# Weighing swaps in a minibinder for a phage head-tail adapter protein

The target is a phage head-tail adapter protein from Peptoniphilus.

Target sequence: MRFETNVIFIKVEKTYNRITGDYSMEETDRTVRLADVTDTGMERQQLLYGTVGSQAITIRLKTPVQLDYDYLIVNGIKYTVRKLVTYRGRQTIEAVVLK

Starting binder sequence: HNLERRFRRAARRLERLLDRIEARVRNPEARFLVRNAIRHAGFPEVLGALLVNSSVLAEAVREAGPRYRRILRRLLRRIMRIIRAMQ

The two are predicted to dock like this:
Amino acid sequence: MRFETNVIFIKVEKTYNRITGDYSMEETDRTVRLADVTDTGMERQQLLYGTVGSQAITIRLKTPVQLDYDYLIVNGIKYTVRKLVTYRGRQTIEAVVLK
Amino acid sequence: HNLERRFRRAARRLERLLDRIEARVRNPEARFLVRNAIRHAGFPEVLGALLVNSSVLAEAVREAGPRYRRILRRLLRRIMRIIRAMQ
């Protein structure tokens, strides 16, 4: 286990633009941590009407990150958190690619 | 009717439902995962993967109650029909 990969935790606010009628996501905070990142592979999900697959990674942190962010970036790729476990001062995150 | 407009309407209903679920969830990790899903409700492929997945919402839905589970299931079925129609 090697904690050598930068993981960027991004907090945003969803803002409605009355002029355009669209929502936009504005970054309000950014936290960077070194972590151990491994490729979990294709994560498959059982849906009521089929199976959906997503690329997934496992992130291991020596100390927990506060649970007030919206997505994370690893190697330029956006991920959303699928599963999170905090145990004995360590945090493990499973994340899937955010398109 | 425009399938994209129907999708956006359904996604907003899902967002409001998840807001109500989040408000009833006391476990911080489950609450965080619901909030995460709310922030991405407009992304149909990711949303579909996250919201029917028992590991993402199982804890949150269990805490919120069986009524919310039924409503969420019905809404997710509607959303998946719209997504399939868009493909």

All structures and effects on binding described here come from computation, and none is a measurement.

## Binder helix 2 and the target surface around L67 and L84

Is E to L at position 29 an upgrade on the starting binder, our working design?

Prediction: No, a large downgrade. Binder E29 rests against target L67 and L84 and hydrogen bonds with target T86, including its backbone. A leucine side chain suits the greasy neighbours but cannot make those bonds, which may be why the design has no reliable placement on the target. E29 stays.

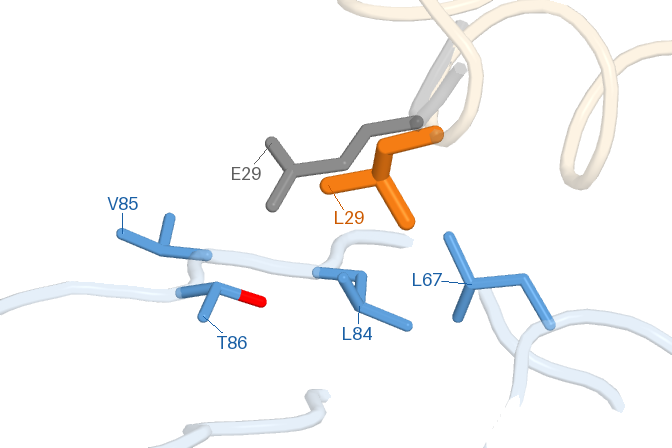
E to L at position 29, overlaid on the earlier pose, with the old side chain gray, the new one orange and target L67, L84, V85 and T86 blue. Throughout, dashed lines are the polar contacts of just the one model drawn; the text counts only contacts that most of the models share.

Hypothetically, would F to D at position 32 with N to Q at position 36 make binding worse or better?

Prediction: Far worse. Binder F32 nestles among target L67, Y69, V81 and L84, while binder N36 hydrogen bonds to target T80. Placing a charge in that hydrophobic patch is probably costly, although the longer glutamine could share the blame. Neither swap is kept.

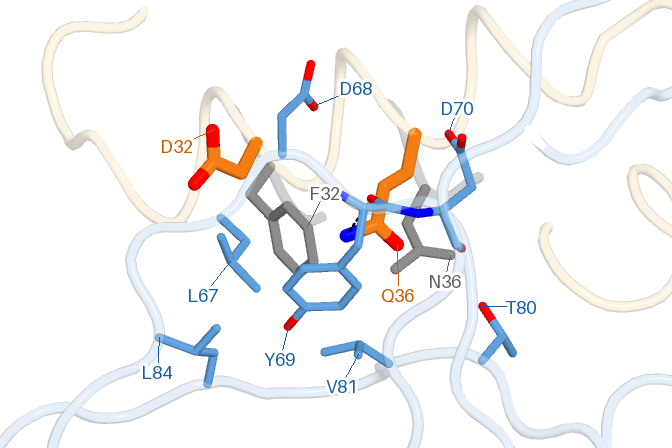
F to D at position 32 and N to Q at position 36, with target L67, Y69, T80, V81 and L84.

Imagine the working design with only F to E at position 32 and E to L at position 45 changed. How would its affinity compare?

Prediction: Much lower, so both swaps are dropped. Binder E45 has no consistent partner on the target. Suspicion therefore falls on another acid replacing the F32 ring, but the two effects cannot be separated.

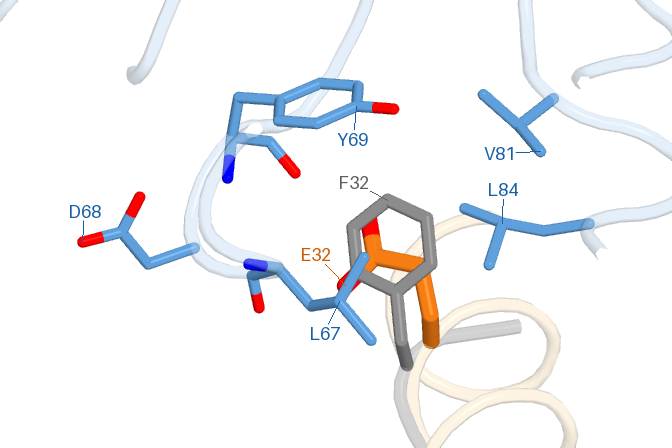
F to E at position 32, overlaid on the earlier pose, with target L67, Y69, V81 and L84.

Is P to I at position 28 an upgrade?

Prediction: No, a steep downgrade. Binder P28 only grazes target L67, so contacts do not explain the loss. Proline may help shape the start of helix 2, and it remains.

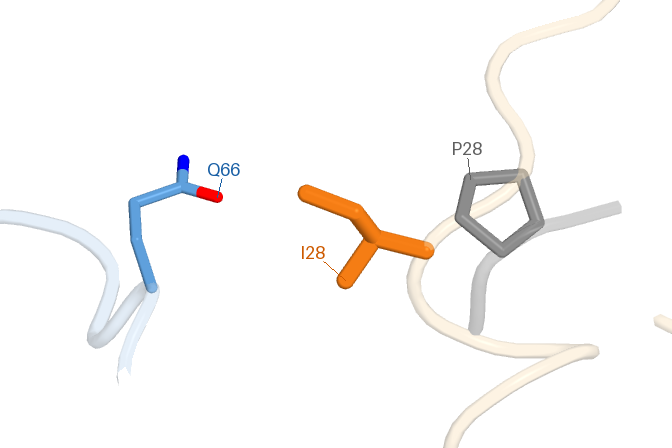
P to I at position 28, with target Q66.

Would R to Y at position 35 make this binder worse or better?

Prediction: Far worse, and R35 is retained. This binder arginine holds no lasting contact with the target, leaving the cause unclear. Its positive charge might complement the acidic target residues D68 and D70 from a distance.

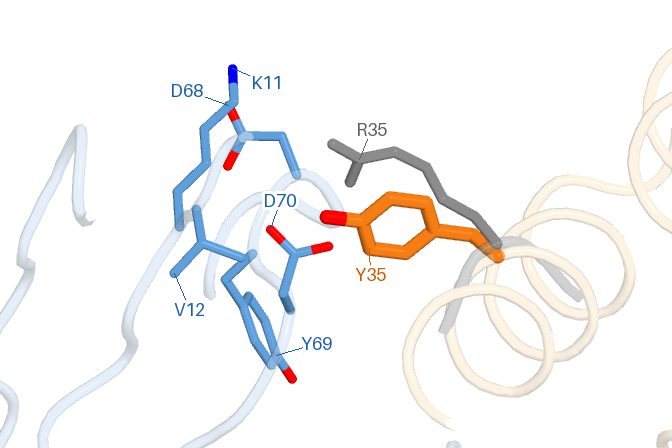
R to Y at position 35, overlaid on the earlier pose, with target D68, Y69 and D70.

Suppose a design differs only by N to H at position 36 and H to I at position 40. How would its affinity compare?

Prediction: Lower than the working design's. Binder N36 and H40 both hydrogen bond to target T80, and H40 also bonds to the backbone of target D70 and lies against target Y71 and L98. Isoleucine has no polar side-chain atoms, and histidine may not fit where asparagine does. Both swaps are set aside.

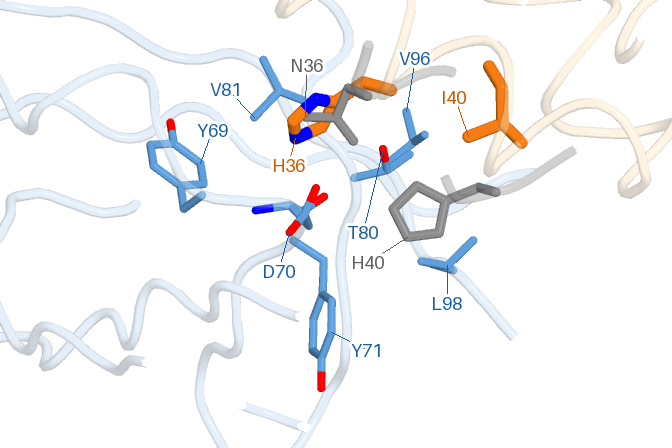
N to H at position 36 and H to I at position 40, with target D70, Y71, T80 and L98.

Is F to L at position 32 an upgrade?

Prediction: No, a major downgrade, so F32 stays. Leucine is hydrophobic too, yet the model cannot place this design with confidence. The patch formed by target L67, Y69, V81 and L84 seems to need the breadth and flat shape of a phenyl ring.

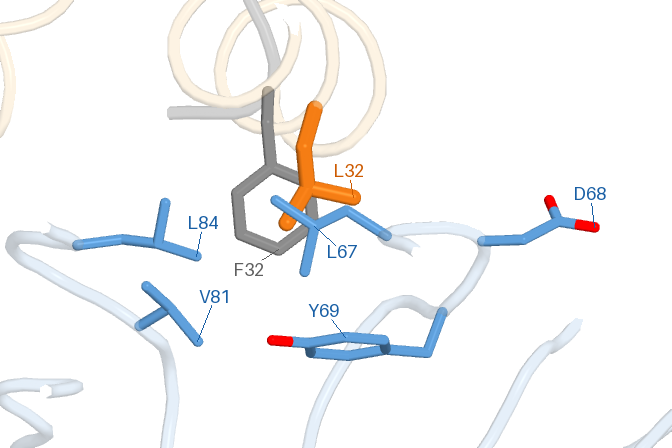
F to L at position 32, with target L67, Y69, V81 and L84.

## Helix 2 and the surrounding binder helices

Hypothetically, would E to A at position 29 with R to E at position 77 make binding worse or better?

Prediction: Much worse. Alanine gives up the glutamate's hydrogen bonds to target T86, and the other swap reverses the charge of binder R77, which leans on target Y49. Either could contribute, and neither is carried forward.

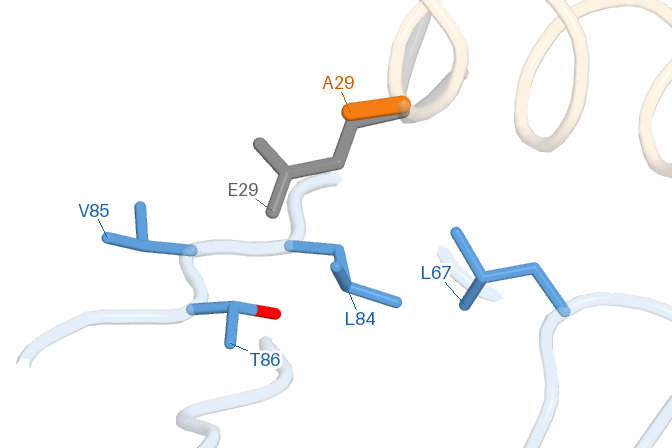
E to A at position 29, overlaid on the earlier pose, with target L67, L84 and T86.

Picture the working design with just E to V at position 29. How would its affinity compare?

Prediction: Lower, so glutamate remains. Like leucine, valine offers a nonpolar surface to target L67 and L84 but no side-chain hydrogen bond to target T86. This again suggests that the polar tip matters.

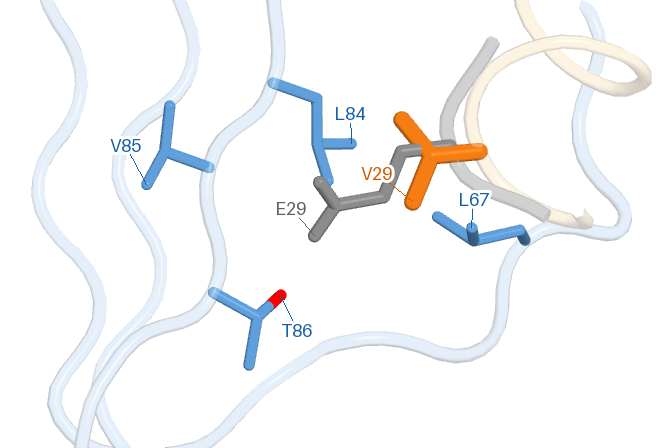
E to V at position 29, with target L67, L84 and T86.

Is R to E at position 35 plus A to T at position 49 an upgrade?

Prediction: No, a large downgrade, and the pair is discarded. An acid replacing binder R35 might be repelled by target D68 and D70. Binder A49 sits against target Q45, where a branched threonine may fit poorly or strain helix 3.

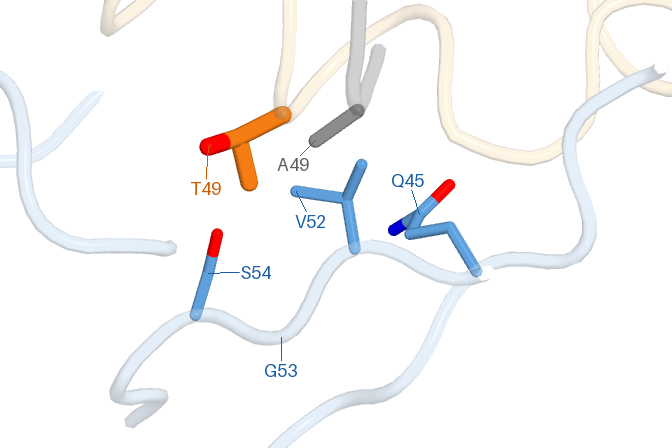
A to T at position 49, overlaid on the earlier pose, with target Q45, V52, G53 and S54.

Would E to D at position 15 with E to R at position 29 leave binding worse or better?

Prediction: Worse. Binder E15, in helix 1, has no regular contact with the target. The likelier cause is position 29, where arginine cannot accept hydrogen bonds from target T86 as glutamate can. Both glutamates stay.

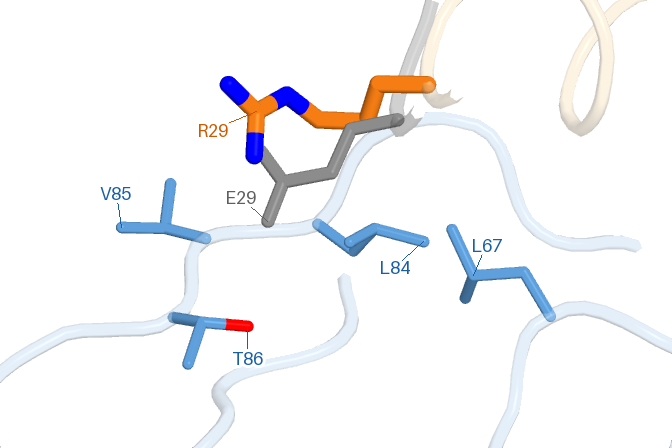
E to R at position 29, with target L67, L84 and T86.

Imagine combining F to Y at position 32, N to H at position 36 and R to L at position 77. How would affinity compare?

Prediction: Lower, and the working design stands. Tyrosine keeps the ring but brings a hydroxyl to the hydrophobic patch. The other swaps replace the binder's partners for target T80 and Y49, so no single cause can be assigned.

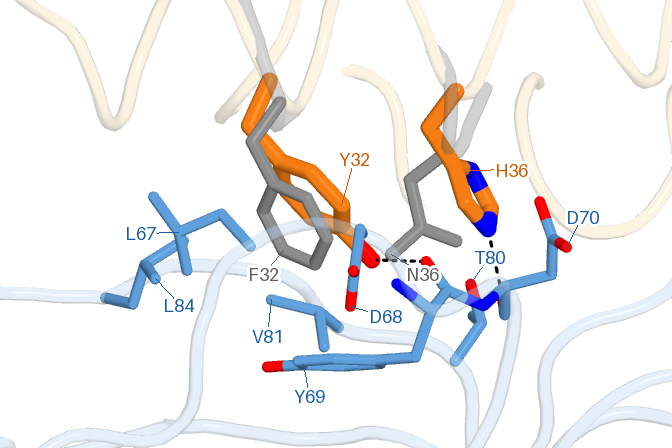
F to Y at position 32 and N to H at position 36, with target L67, Y69, T80, V81 and L84.

Do E to N at position 15, N to D at position 36 and R to Y at position 39 add up to an upgrade?

Prediction: No, a severe downgrade. Binder R39 forms a salt bridge with target D70 that tyrosine cannot reproduce, and an aspartate at binder position 36 could repel that same acid. Charge mismatch is plausible but not isolated, and all three swaps are dropped.

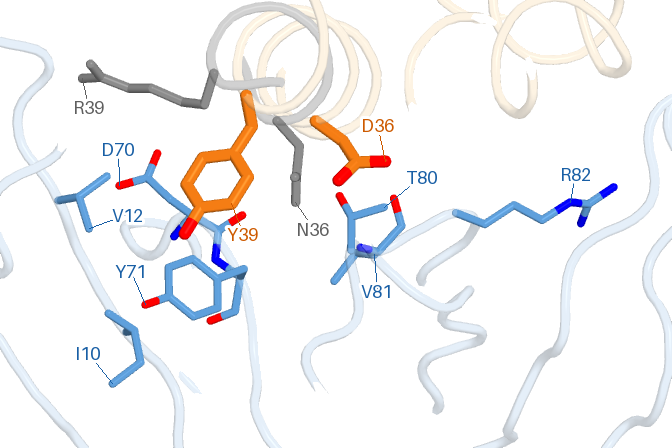
R to Y at position 39 and N to D at position 36, overlaid on the earlier pose, with target D70, Y71 and T80.

## Binder helix 3 and the target surface around Q45

Hypothetically, would E to L at position 29 with N to L at position 53 make binding worse or better?

Prediction: Far worse. The swap at position 29 is already predicted to be very damaging alone. Replacing binder N53 also removes a hydrogen bond to target Q45, at a cost this design cannot reveal. Neither leucine is kept.

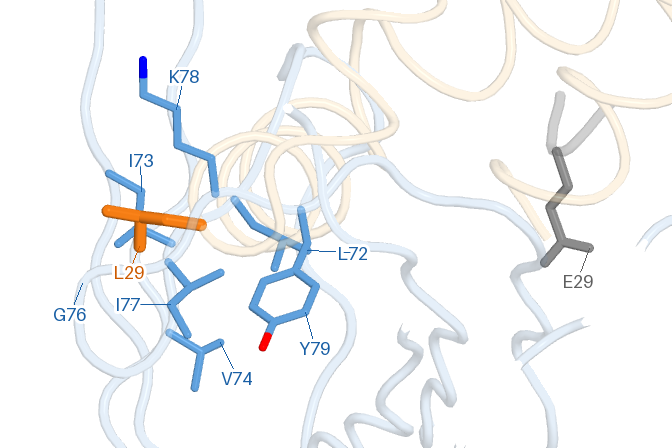
E to L at position 29, overlaid on the earlier pose, with target I73, V74, I77 and Y79.

Consider a design differing only by A to D at position 49 and L to F at position 72. How would its affinity compare?

Prediction: Higher, and it becomes the working design. Where binder A49 touches target Q45, the new D49 forms a salt bridge with target R82, and binder N53 now settles against that arginine too. Binder position 72, in helix 5, has no stable target contact before or after. The charge pair is the likelier explanation, although the phenylalanine could help indirectly.

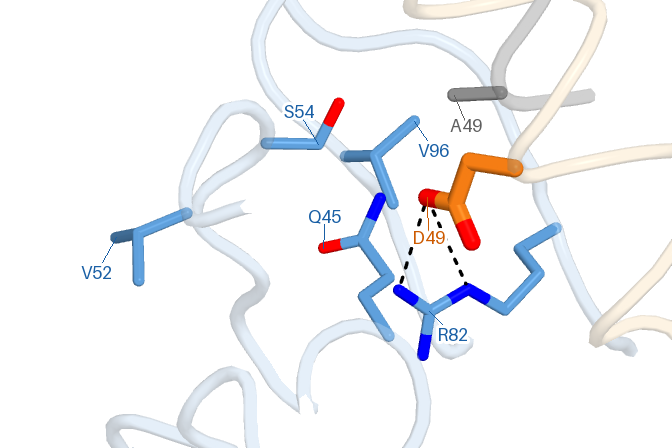
A to D at position 49, with target Q45, S54 and R82.

Is E to I at position 45 an upgrade?

Prediction: Yes, an upgrade, and it joins the working design. Binder E45 brushes target G53, S54 and K99, whereas I45 brushes target V52, G53 and S54. Such light contacts explain little. Removing a negative charge one helical turn from binder D49 may help, as may offering a nonpolar side chain to target V52.

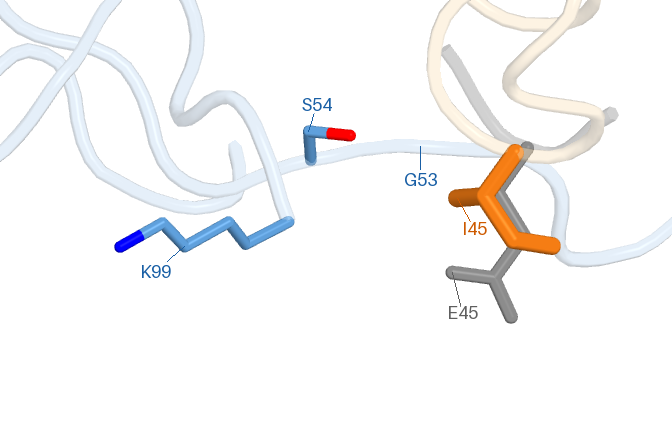
E to I at position 45, with target G53, S54 and K99.

Would V to I at position 52, V to N at position 56 and I to R at position 71 make this binder worse or better?

Prediction: Better, and all three are kept. In the working design, binder V52 lies against target Y49, and the larger I52 reaches target Q45 as well. Binder V56, in helix 4, only skims target L84, while N56 hydrogen bonds to its backbone. Binder position 71 has no persistent target contact with either side chain. Fuller packing and the new bond may both contribute.

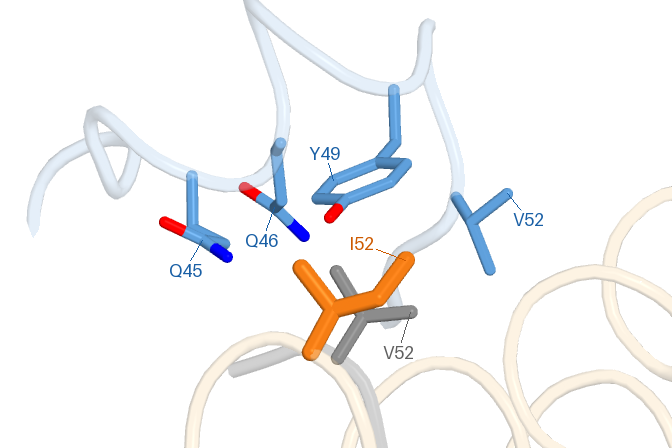
V to I at binder position 52, with target Q45, Q46, Y49 and V52.

## The whole interface

The best design overall carries A to D at position 49, L to F at position 72, E to I at position 45, V to I at position 52, V to N at position 56 and I to R at position 71. It is predicted to bind far better than the starting binder, with a confidently modelled interface.

Final binder sequence: HNLERRFRRAARRLERLLDRIEARVRNPEARFLVRNAIRHAGFPIVLGDLLINSSNLAEAVREAGPRYRRRFRRLLRRIMRIIRAMQ

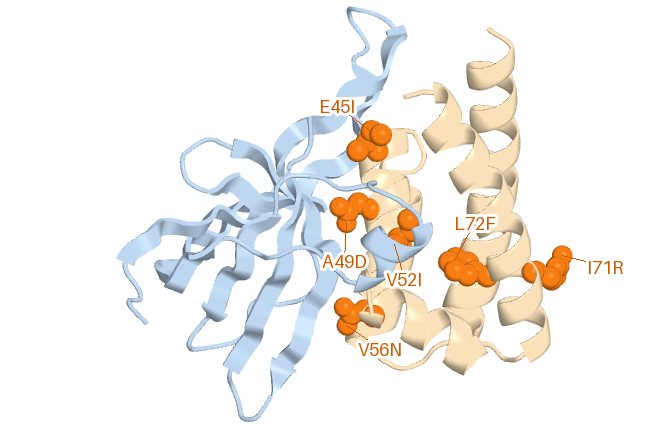
The final complex, with the target pale blue, the binder pale orange and side chains that differ from the start as orange spheres.

The predictions favor preserving binder helix 2. The clearest needs are glutamate at position 29, hydrogen bonding to target T86, and phenylalanine at position 32, covering target L67, Y69, V81 and L84. Binder P28 and R35 also appear worth keeping despite their scant contacts. Combined swaps give less direct support to binder N36 and H40 beside target T80, and to binder R39 opposite target D70.

On helices 3 and 4, the predictions favor isoleucine at binder position 45. With less certainty about each one's share, they also favor aspartate at 49 for target R82, isoleucine at 52 for target Q45 and Y49, and asparagine at 56 for the backbone of target L84. They argue against nonpolar or positive side chains at binder position 29, an acid or a smaller aliphatic side chain at 32, and giving up the positive charges at 35 and 39.